Changing a nanobody against a head-tail adaptor protein

The target was a head-tail adaptor protein from Staphylococcaceae.

Target sequence: MMTMTHLINKMNQVIEFQEKKRINDKGIVKESYETVFKAYAHIDTVWAKDYQTAVSSGTQNRVKFTIRFVPVEITNKMHIQFKGQTYEIKEVFPDYTNHEVISIMAEQVGL

Starting nanobody, numbered sequentially along its chain: EVQLAESGGGLVEPGGSLRLSCAASGRTFDEISIGWGRQAPGKQRELVATIFDTGLIGYVDSVKGRFTISRDNAKNTVYLQMNSLKPEDTAVYYCNAEQMSPDGGEESSWGQGTQVTVSS

This is the structural model for those sequences.
């Protein structure tokens, strides 16, 4: 198991958290996802040996992003942008005890 | 590298207010997230408020509604307005800055701290 210090040193990929913004333009609602903050993340993908479990549960395209704690609520209504790809947040696992890291399970969209 | 200098700590009675200031020096103030952490006696330091370079603001539940973080980019300064102070807010308060290192990792900078004491 990776230590907390070792995990933090592996948070070297930039990801962007996005929220849906709704703008009423003369009675016409426009929606877009806009970046609200960036974070450095460690990224885990599904390995081949876990593929059968992931397929049967519908999680074969899931990625785990792990970031340092931030005092912002991260919800499944947000998207993550990473290397030109959009991910929908599915589950968020904050560390309520120590406020050290937040783990986020997300699925790539648009495939 | 960014350097951080805190000020504004002191002794107040419960229910009182203080305003902390964090002056940041460095070239990329607009591009960093700046926050406040606190360390109470016998506890680990934890972030309680952050203002991101995008303008997004976050607070932990224990300070929501009582603390307000703001930034003045012209003065390279971040403020923490602390109202309705409680004895459990007693701690050393540290300013924090986060930015990417040249090696692609996260760099974290902390100031020297300013003592806040809430006591009758």
């Amino acid at each position: 198991m990776m230590t907390m210090t070792h995990l933090i040193n592996k948070m070297n990929q930039v990801i962007e958290f996005q929220e849906k913004k709704r703008i009423n333009d003369k009675g016409i609602v426009k929606e877009s996802y806009e970046t609200v903050f960036k974070a450095y993340a460690h990224i885990d993908t599904v390995w081949a040996k876990d593929y059968q479990t992931a397929v049967s549960s519908g999680t074969q395209n899931r990625v785990k992003f792990t970031i340092r704690f931030v005092p912002v609520e991260i919800t499944n209504k947000m998207h993550i942008q990473f290397k030109g790809q959009t991910y929908e947040i599915k589950e968020v696992f904050p560390d309520y005890t120590n406020h050290e890291v937040i783990s986020i399970m997300a699925e790539q969209v648009g495939l | 590298e960014v350097q951080l200098a805190e000020s504004g700590g002191g002794l107040v009675e419960p229910g009182g207010s203080l305003r902390l200031s964090c002056a940041a020096s460095g070239r990329t103030f607009d591009e960093i997230s700046i926050g406040w952490g606190r360390q109470a006696p016998g506890k680990q330091r934890e972030l309680v408020a952050t203002i991101f370079d995008t303008g997004l603001i976050g607070y932990v539940d224990s300070v929501k509604g009582r603390f307000t973080i703001s930034r003045d980019n012209a003065k390279n300064t971040v403020y923490l307005q602390m109202n309705s102070l409680k004895p459990e807010d007693t701690a050393v308060y540290y300013c924090n800055a986060e930015q990417m290192s040249p090696d692609g990792g996260e760099e974290s900078s902390w100031g020297q701290g300013t003592q806040v004491t809430v006591s009758s």

All structures and changes in binding were computed predictions, and none was checked by measurement.

1. With Tyr59→Arg in CDR2 and Ser108→Arg in CDR3, the binder's predicted hold on the target stayed about the same. Arg59 kept the hydrogen bond to target Pro71, which joined two backbones and needed no particular side chain. Ser108 had only grazed target Arg68, whereas Arg108 packed against it and hydrogen-bonded to the backbone of target Phe69. Those gains may have been offset by the meeting of two positive charges and the loss of binder Glu98's salt bridge to Arg68. The starting sequence remained the working design.

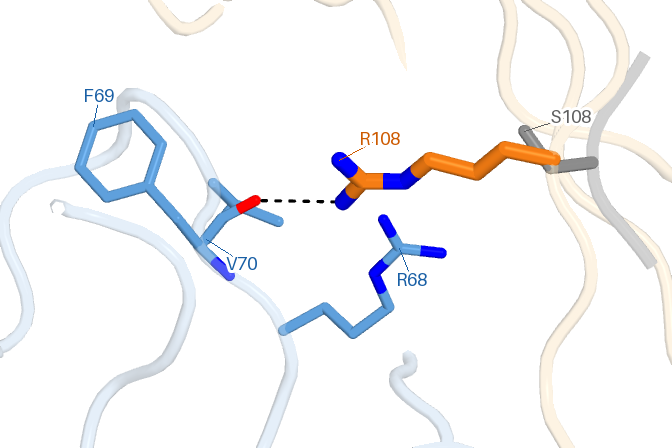
Ser108→Arg beside target Arg68, Phe69 and Val70, with the old side chain gray, the new one orange and the target's residues blue. Each close-up shows one of several predicted models, with close polar atoms joined by dashes; a bond that most other predictions lack is treated as absent in the text.

2. The change Met100→Val in CDR3 improved predicted affinity over the working design. Methionine had packed against target Tyr40 alone, while valine also lay against target Val14, Lys38 and Ala39. The short, branched side chain probably fitted more closely against these strand residues, and the gain came despite the loss of binder Glu98's salt bridge to target Arg68. Val100 was carried forward.

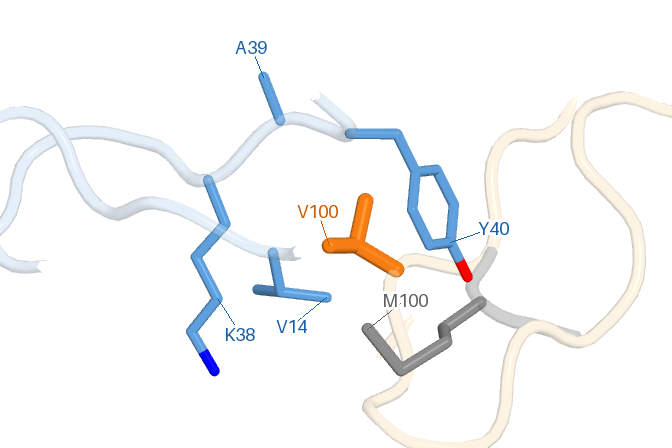
Met100→Val with target Val14, Lys38, Ala39 and Tyr40, the old binder laid onto the new pose.

3. The variant with Gly58→Val and Tyr59→Leu in CDR2 was predicted to be a severely impaired binder. Gly58 had lightly touched target Pro71 and Val72, next to the backbone bond between binder Tyr59 and Pro71. No reliable complex emerged for the variant. A branched side chain in place of glycine may have crowded this close approach, though either change could have been responsible. Neither was kept.

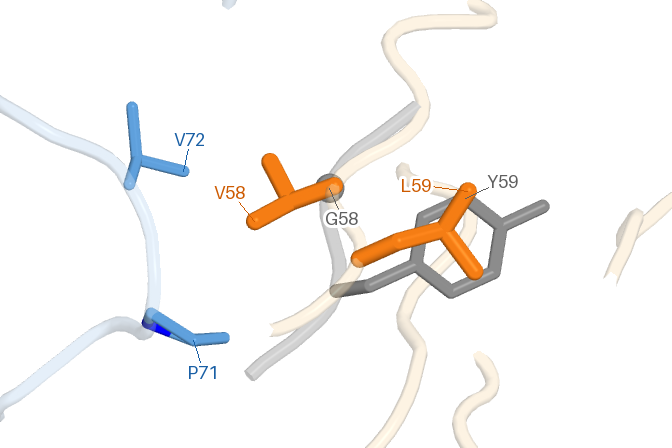
Gly58→Val and Tyr59→Leu near target Pro71 and Val72.

4. For Phe52→Glu in CDR2 with Ser101→His in CDR3, the prediction was far worse binding. Phe52 had rested on target Phe37, Val70 and Val72, and Ser101 had made a backbone hydrogen bond to target Tyr40. The variant could not be placed with confidence. Burying a carboxylate against nonpolar residues is costly, which made Glu52 the likelier cause. The working design stood.

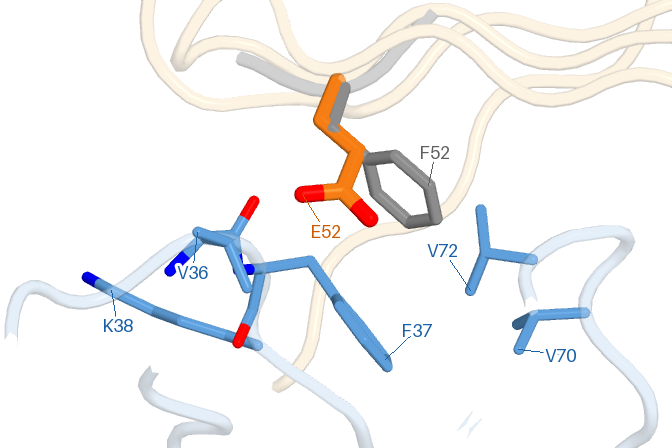
Phe52→Glu laid onto the earlier design's pose, with target Val36, Phe37, Lys38, Val70 and Val72.

5. With Ile57→Phe in CDR2, the binder's hold was expected to remain much as before. Both side chains only brushed target Val72, so the larger ring found no additional surface to cover. Ile57 was retained.

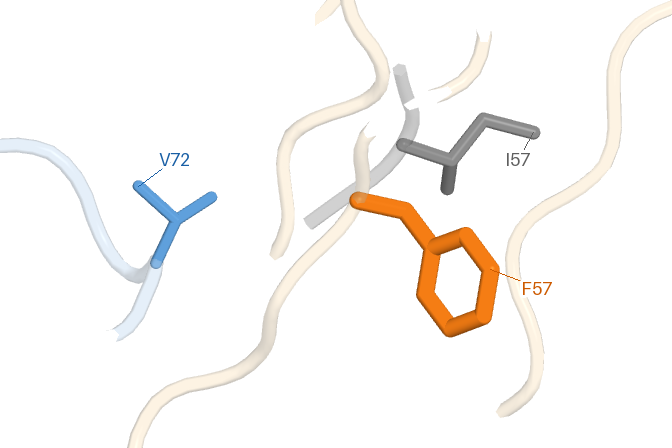
Ile57→Phe beside target Val72.

6. Combining Phe52→Ser and Ile57→Phe in CDR2 with Pro102→Ser in CDR3 sharply diminished predicted affinity. No dependable binding arrangement was found. Phe57 had been harmless alone, and Pro102 had made only slight contact with target Val14. Suspicion therefore fell on Ser52, too small and polar to cover target Phe37, Val70 and Val72, although losing proline could also have loosened CDR3. All three changes were dropped.

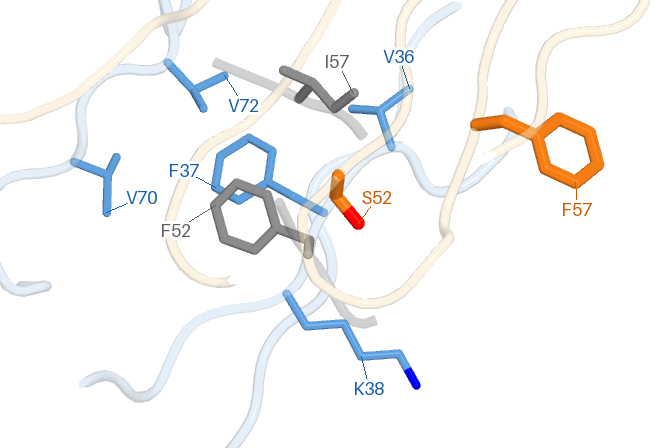
Phe52→Ser and Ile57→Phe near target Val36, Phe37, Lys38, Val70 and Val72.

7. The variant carrying Tyr59→Pro in CDR2 and Val100→Pro in CDR3 was modelled as a much poorer binder. Its position on the target was uncertain. Proline lacks an amide hydrogen and restricts the backbone, so it could have disrupted either the bond from binder residue 59 to target Pro71 or the fit of residue 100 against target Val14 and Lys38 through Tyr40. Both prolines were discarded.

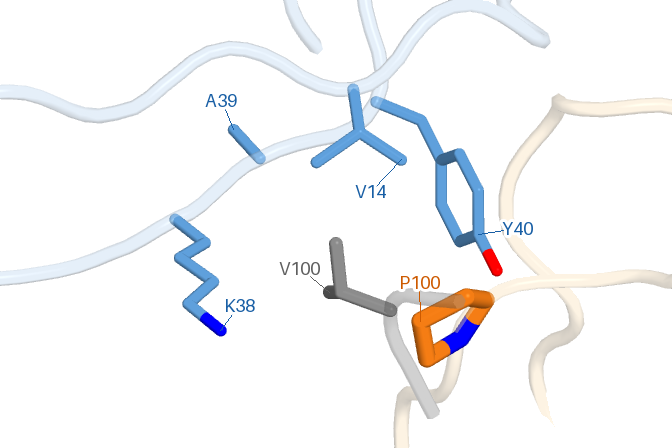
Val100→Pro laid onto the earlier design's pose, with target Val14, Lys38, Ala39 and Tyr40.

8. For Leu56→Tyr in CDR2 with Gly104→Glu in CDR3, the prediction was better binding. Tyr56 preserved leucine's packing on target Val36, Phe37 and Val72, and also reached target Glu19, packing against it and forming a hydrogen bond. Binder Val60 gained contact with target Pro71, while Glu104, like glycine, only skimmed target Tyr40. Tyrosine, a ring with a polar tip, seemed the likelier contributor, but it was not tested alone. Both changes entered the working design.

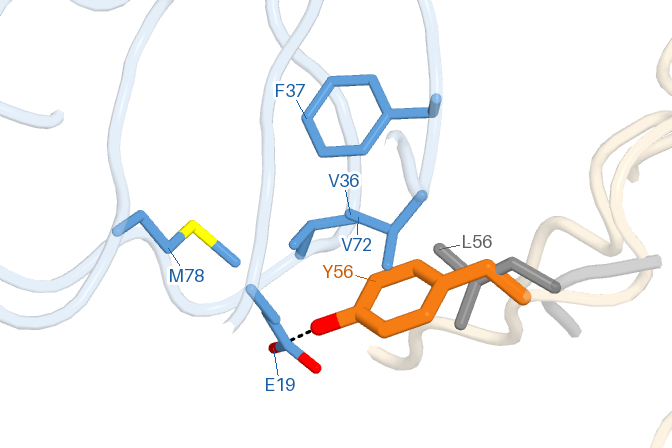
Leu56→Tyr among target Glu19, Val36, Phe37, Val72 and Met78.

9. With Thr50→Tyr in CDR2 and Val100→Thr in CDR3, the binder's hold was predicted to loosen. Tyr50 packed on target Pro71 just as threonine had. Thr100 kept contact with target Tyr40 but lost valine's contacts with target Val14 and Lys38. Exchanging a methyl group for a hydroxyl may have weakened this nonpolar fit, though the bulk of Tyr50 could also have mattered. The pair was set aside.

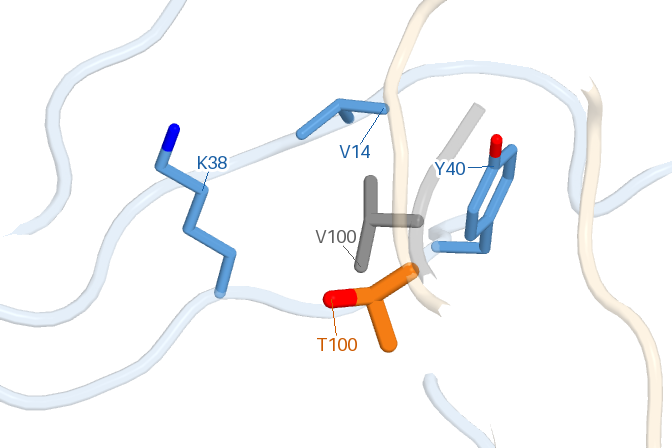
Val100→Thr near target Val14, Lys38 and Tyr40.

10. The changes Phe52→Tyr in CDR2 and Glu106→Asp in CDR3 left predicted affinity near that of the working design. Tyr52 covered target Phe37 and Val72 as phenylalanine had, suggesting that the ring was what counted. The shorter Asp106 stayed against target Tyr40 but lost both packing and a salt bridge with target Arg68, apparently at little cost. Neither change was adopted.

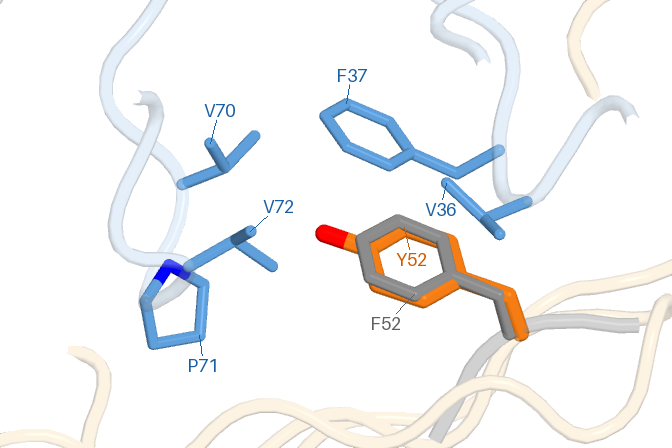
Phe52→Tyr with target Val36, Phe37, Val70, Pro71 and Val72.

11. The Tyr56→Gln variant in CDR2 was predicted to be a greatly weakened binder. Tyrosine had bonded to target Glu19 and covered target Val36, Phe37 and Val72, but with glutamine no credible complex was obtained. Glutamine can form hydrogen bonds, yet it lacks the nonpolar surface shared by leucine and tyrosine, so this single change suggested that packing was essential here. Tyr56 stayed.

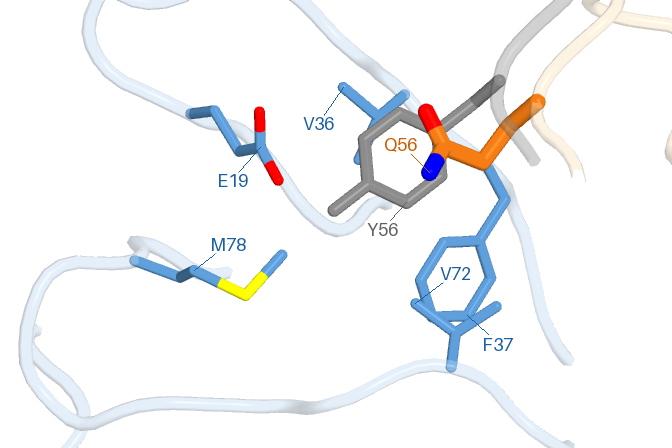
Tyr56→Gln near target Glu19, Val36, Phe37, Val72 and Met78.

12. For Ser101→Thr in CDR3, the prediction was no real difference in binding. Threonine kept serine's backbone hydrogen bond to target Tyr40, and its extra methyl group added no packing. Binder Glu106 gained a backbone hydrogen bond to the same tyrosine without evident benefit. The working design kept Ser101.

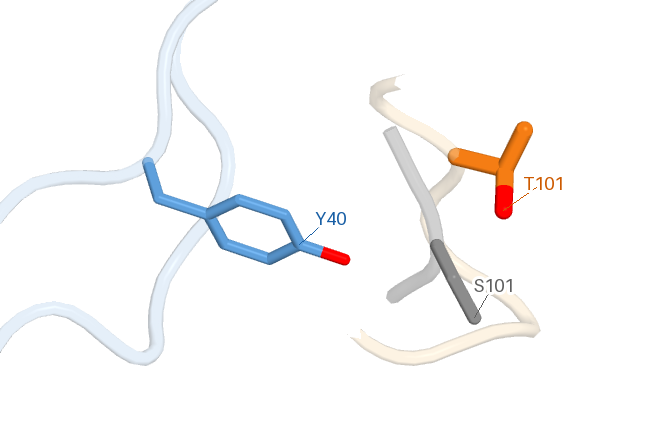
Ser101→Thr beside target Tyr40.

13. With Phe52→Tyr, Tyr56→Glu and Tyr59→Leu together in CDR2, the binder's hold was expected to loosen drastically. The variant had no trustworthy placement. Tyr52 had been tolerated earlier, but Glu56 removed the ring from target Val36, Phe37 and Val72 and would have brought a negative charge toward target Glu19. That was a plausible cause, although Leu59 had also appeared in the poor variant of trial 3. None was carried forward.

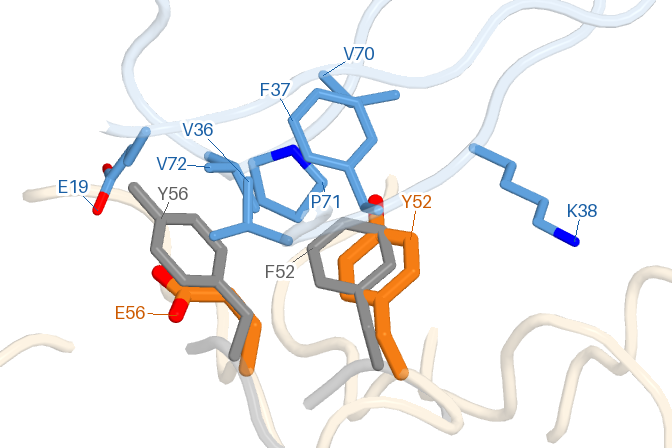
Phe52→Tyr and Tyr56→Glu near target Glu19, Val36, Phe37, Lys38, Val70, Pro71 and Val72.

14. The combination of Tyr56→Trp and Tyr59→Phe in CDR2 with Val100→Thr in CDR3 greatly reduced predicted affinity. Trp56 still packed on target Val36, Phe37 and Val72 but lost all contact with target Glu19. Phe59 preserved the backbone bond to target Pro71, while Thr100 again gave up target Val14 and Lys38. Losses in two parts of the interface may have added together. The working design was unchanged.

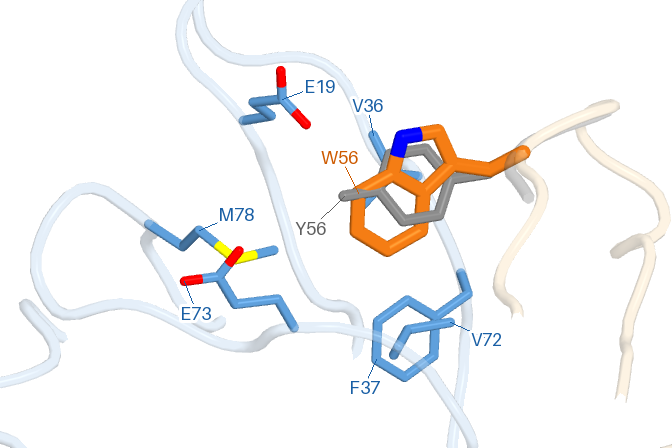
Tyr56→Trp among target Glu19, Val36, Phe37, Val72, Glu73 and Met78.

15. The variant with Val100→Arg and Ser101→Gly in CDR3 was modelled as a roughly equivalent binder. Arg100 packed only on target Tyr40 and placed its charge near the positive target Lys38. Gly101 lost the backbone bond to Tyr40, and binder Glu106 lost its salt bridge to target Arg68. The contacts did not explain this tolerance, which showed that valine's wider packing was not indispensable. The changes were not kept.

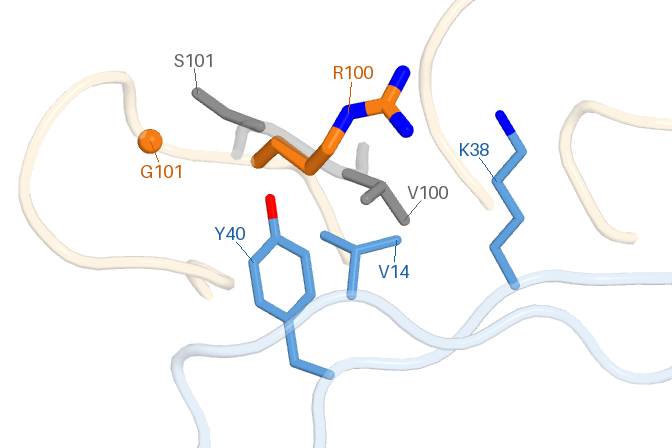
Val100→Arg and Ser101→Gly near target Val14, Lys38 and Tyr40.

16. For Phe52→Gln and Thr54→Asp in CDR2 with Pro102→Arg in CDR3, the prediction was much worse binding. No convincing complex was formed. Gln52 removed the ring from target Phe37 and Val72, and Asp54 replaced a threonine that had packed on target Val36 and hydrogen-bonded to its backbone. Pro102 had only grazed target Val14 and Tyr40. The more polar CDR2 was the probable cause, and all three changes were rejected.

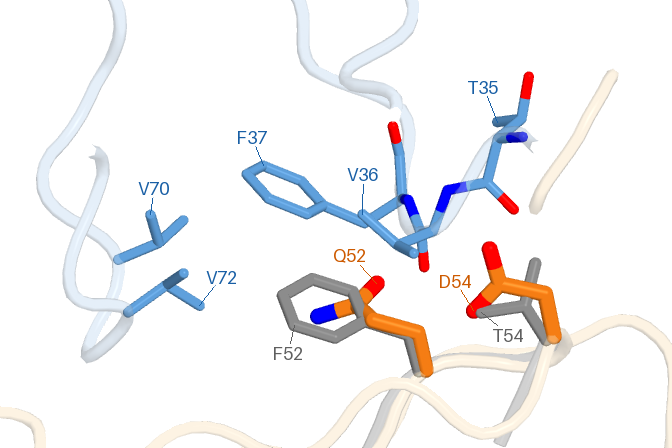
Phe52→Gln and Thr54→Asp laid onto the earlier design's pose, with target Thr35, Val36, Phe37, Val70 and Val72.

17. With Asp30→Ser in CDR1 and Gln99→Asp and Val100→Ile in CDR3, the predicted hold changed little. Binder residue 30 made no lasting contact in either form, and Asp99 lost only a faint touch on target Tyr40. Ile100, branched and nonpolar like valine, packed on target Val14, Lys38 and Tyr40 and also on Ala39. Binder Glu106 again lost its salt bridge to target Arg68 without apparent harm. The working design remained in place.

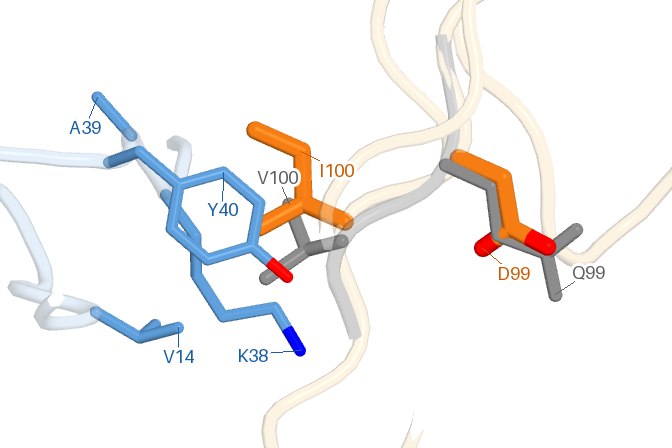
Val100→Ile and Gln99→Asp near target Val14, Lys38, Ala39 and Tyr40.

18. The CDR3 changes Gln99→Tyr, Gly105→Pro and Ser108→Glu raised predicted affinity above that of the working design. Tyr99 and Pro105, like their predecessors, scarcely met target Tyr40. Glu108 formed a salt bridge with target Arg68, where serine had made no stable contact. Binder Val100 and Glu104 also gained backbone hydrogen bonds to target Lys38 and Tyr40, respectively. Charge pairing and a loop stiffened by proline may both have helped, but their effects were not separated. All three changes were kept.

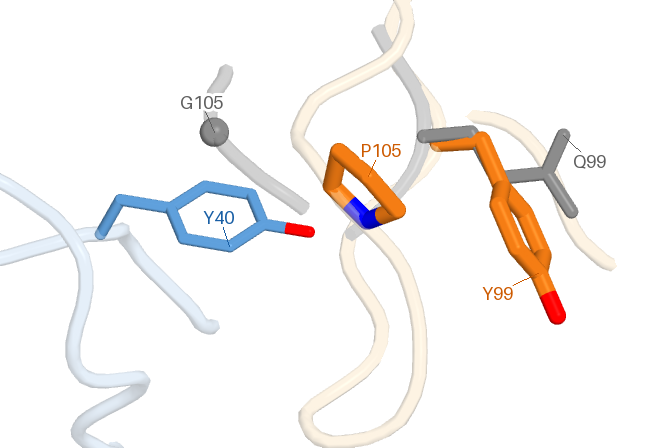
Gly105→Pro and Gln99→Tyr beside target Tyr40.

The design from trial 18 was the best overall, with a confidently modelled interface and far better predicted binding than the start. It carried Leu56→Tyr, Gln99→Tyr, Met100→Val, Gly104→Glu, Gly105→Pro and Ser108→Glu.

Final sequence: EVQLAESGGGLVEPGGSLRLSCAASGRTFDEISIGWGRQAPGKQRELVATIFDTGYIGYVDSVKGRFTISRDNAKNTVYLQMNSLKPEDTAVYYCNAEYVSPDEPEEESWGQGTQVTVSS

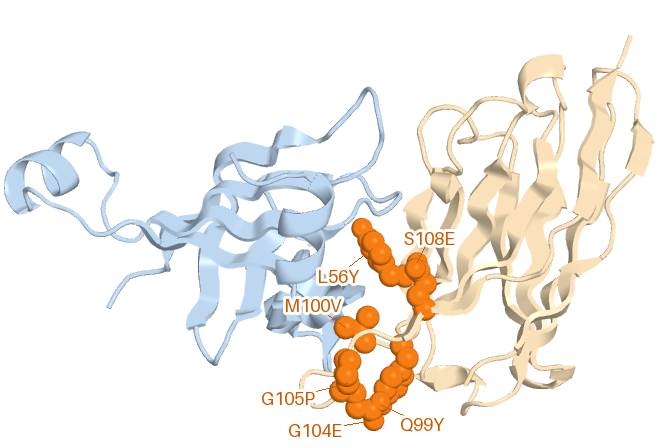
The whole final complex, with the target pale blue, the binder pale orange and the side chains that differ from the start as orange spheres.

The predictions favored nonpolar cover over target Val36, Phe37 and Val72. This came from an aromatic ring at binder position 52 and from Tyr56, which also hydrogen-bonded to target Glu19, with binder Thr54 bonding to the Val36 backbone. Beside this patch, binder Leu47, Thr50 and Val60 packed on target Pro71, binder residue 59 bonded to its backbone, and binder Lys64 paired with target Glu73.

In CDR3, the predictions favored valine at position 100 against target Val14 and Lys38 through Tyr40, with isoleucine a plausible substitute, and a loop that made backbone hydrogen bonds to Lys38 and Tyr40. Glutamate at binder position 108 suited target Arg68, although other salt bridges to that arginine were lost at little predicted cost.

The predictions argued most directly against glutamine at binder position 56. On the weaker evidence of combined changes, they also disfavored glutamate or tryptophan there, nonaromatic polar residues at 52, threonine or proline at 100, and leucine or proline at 59.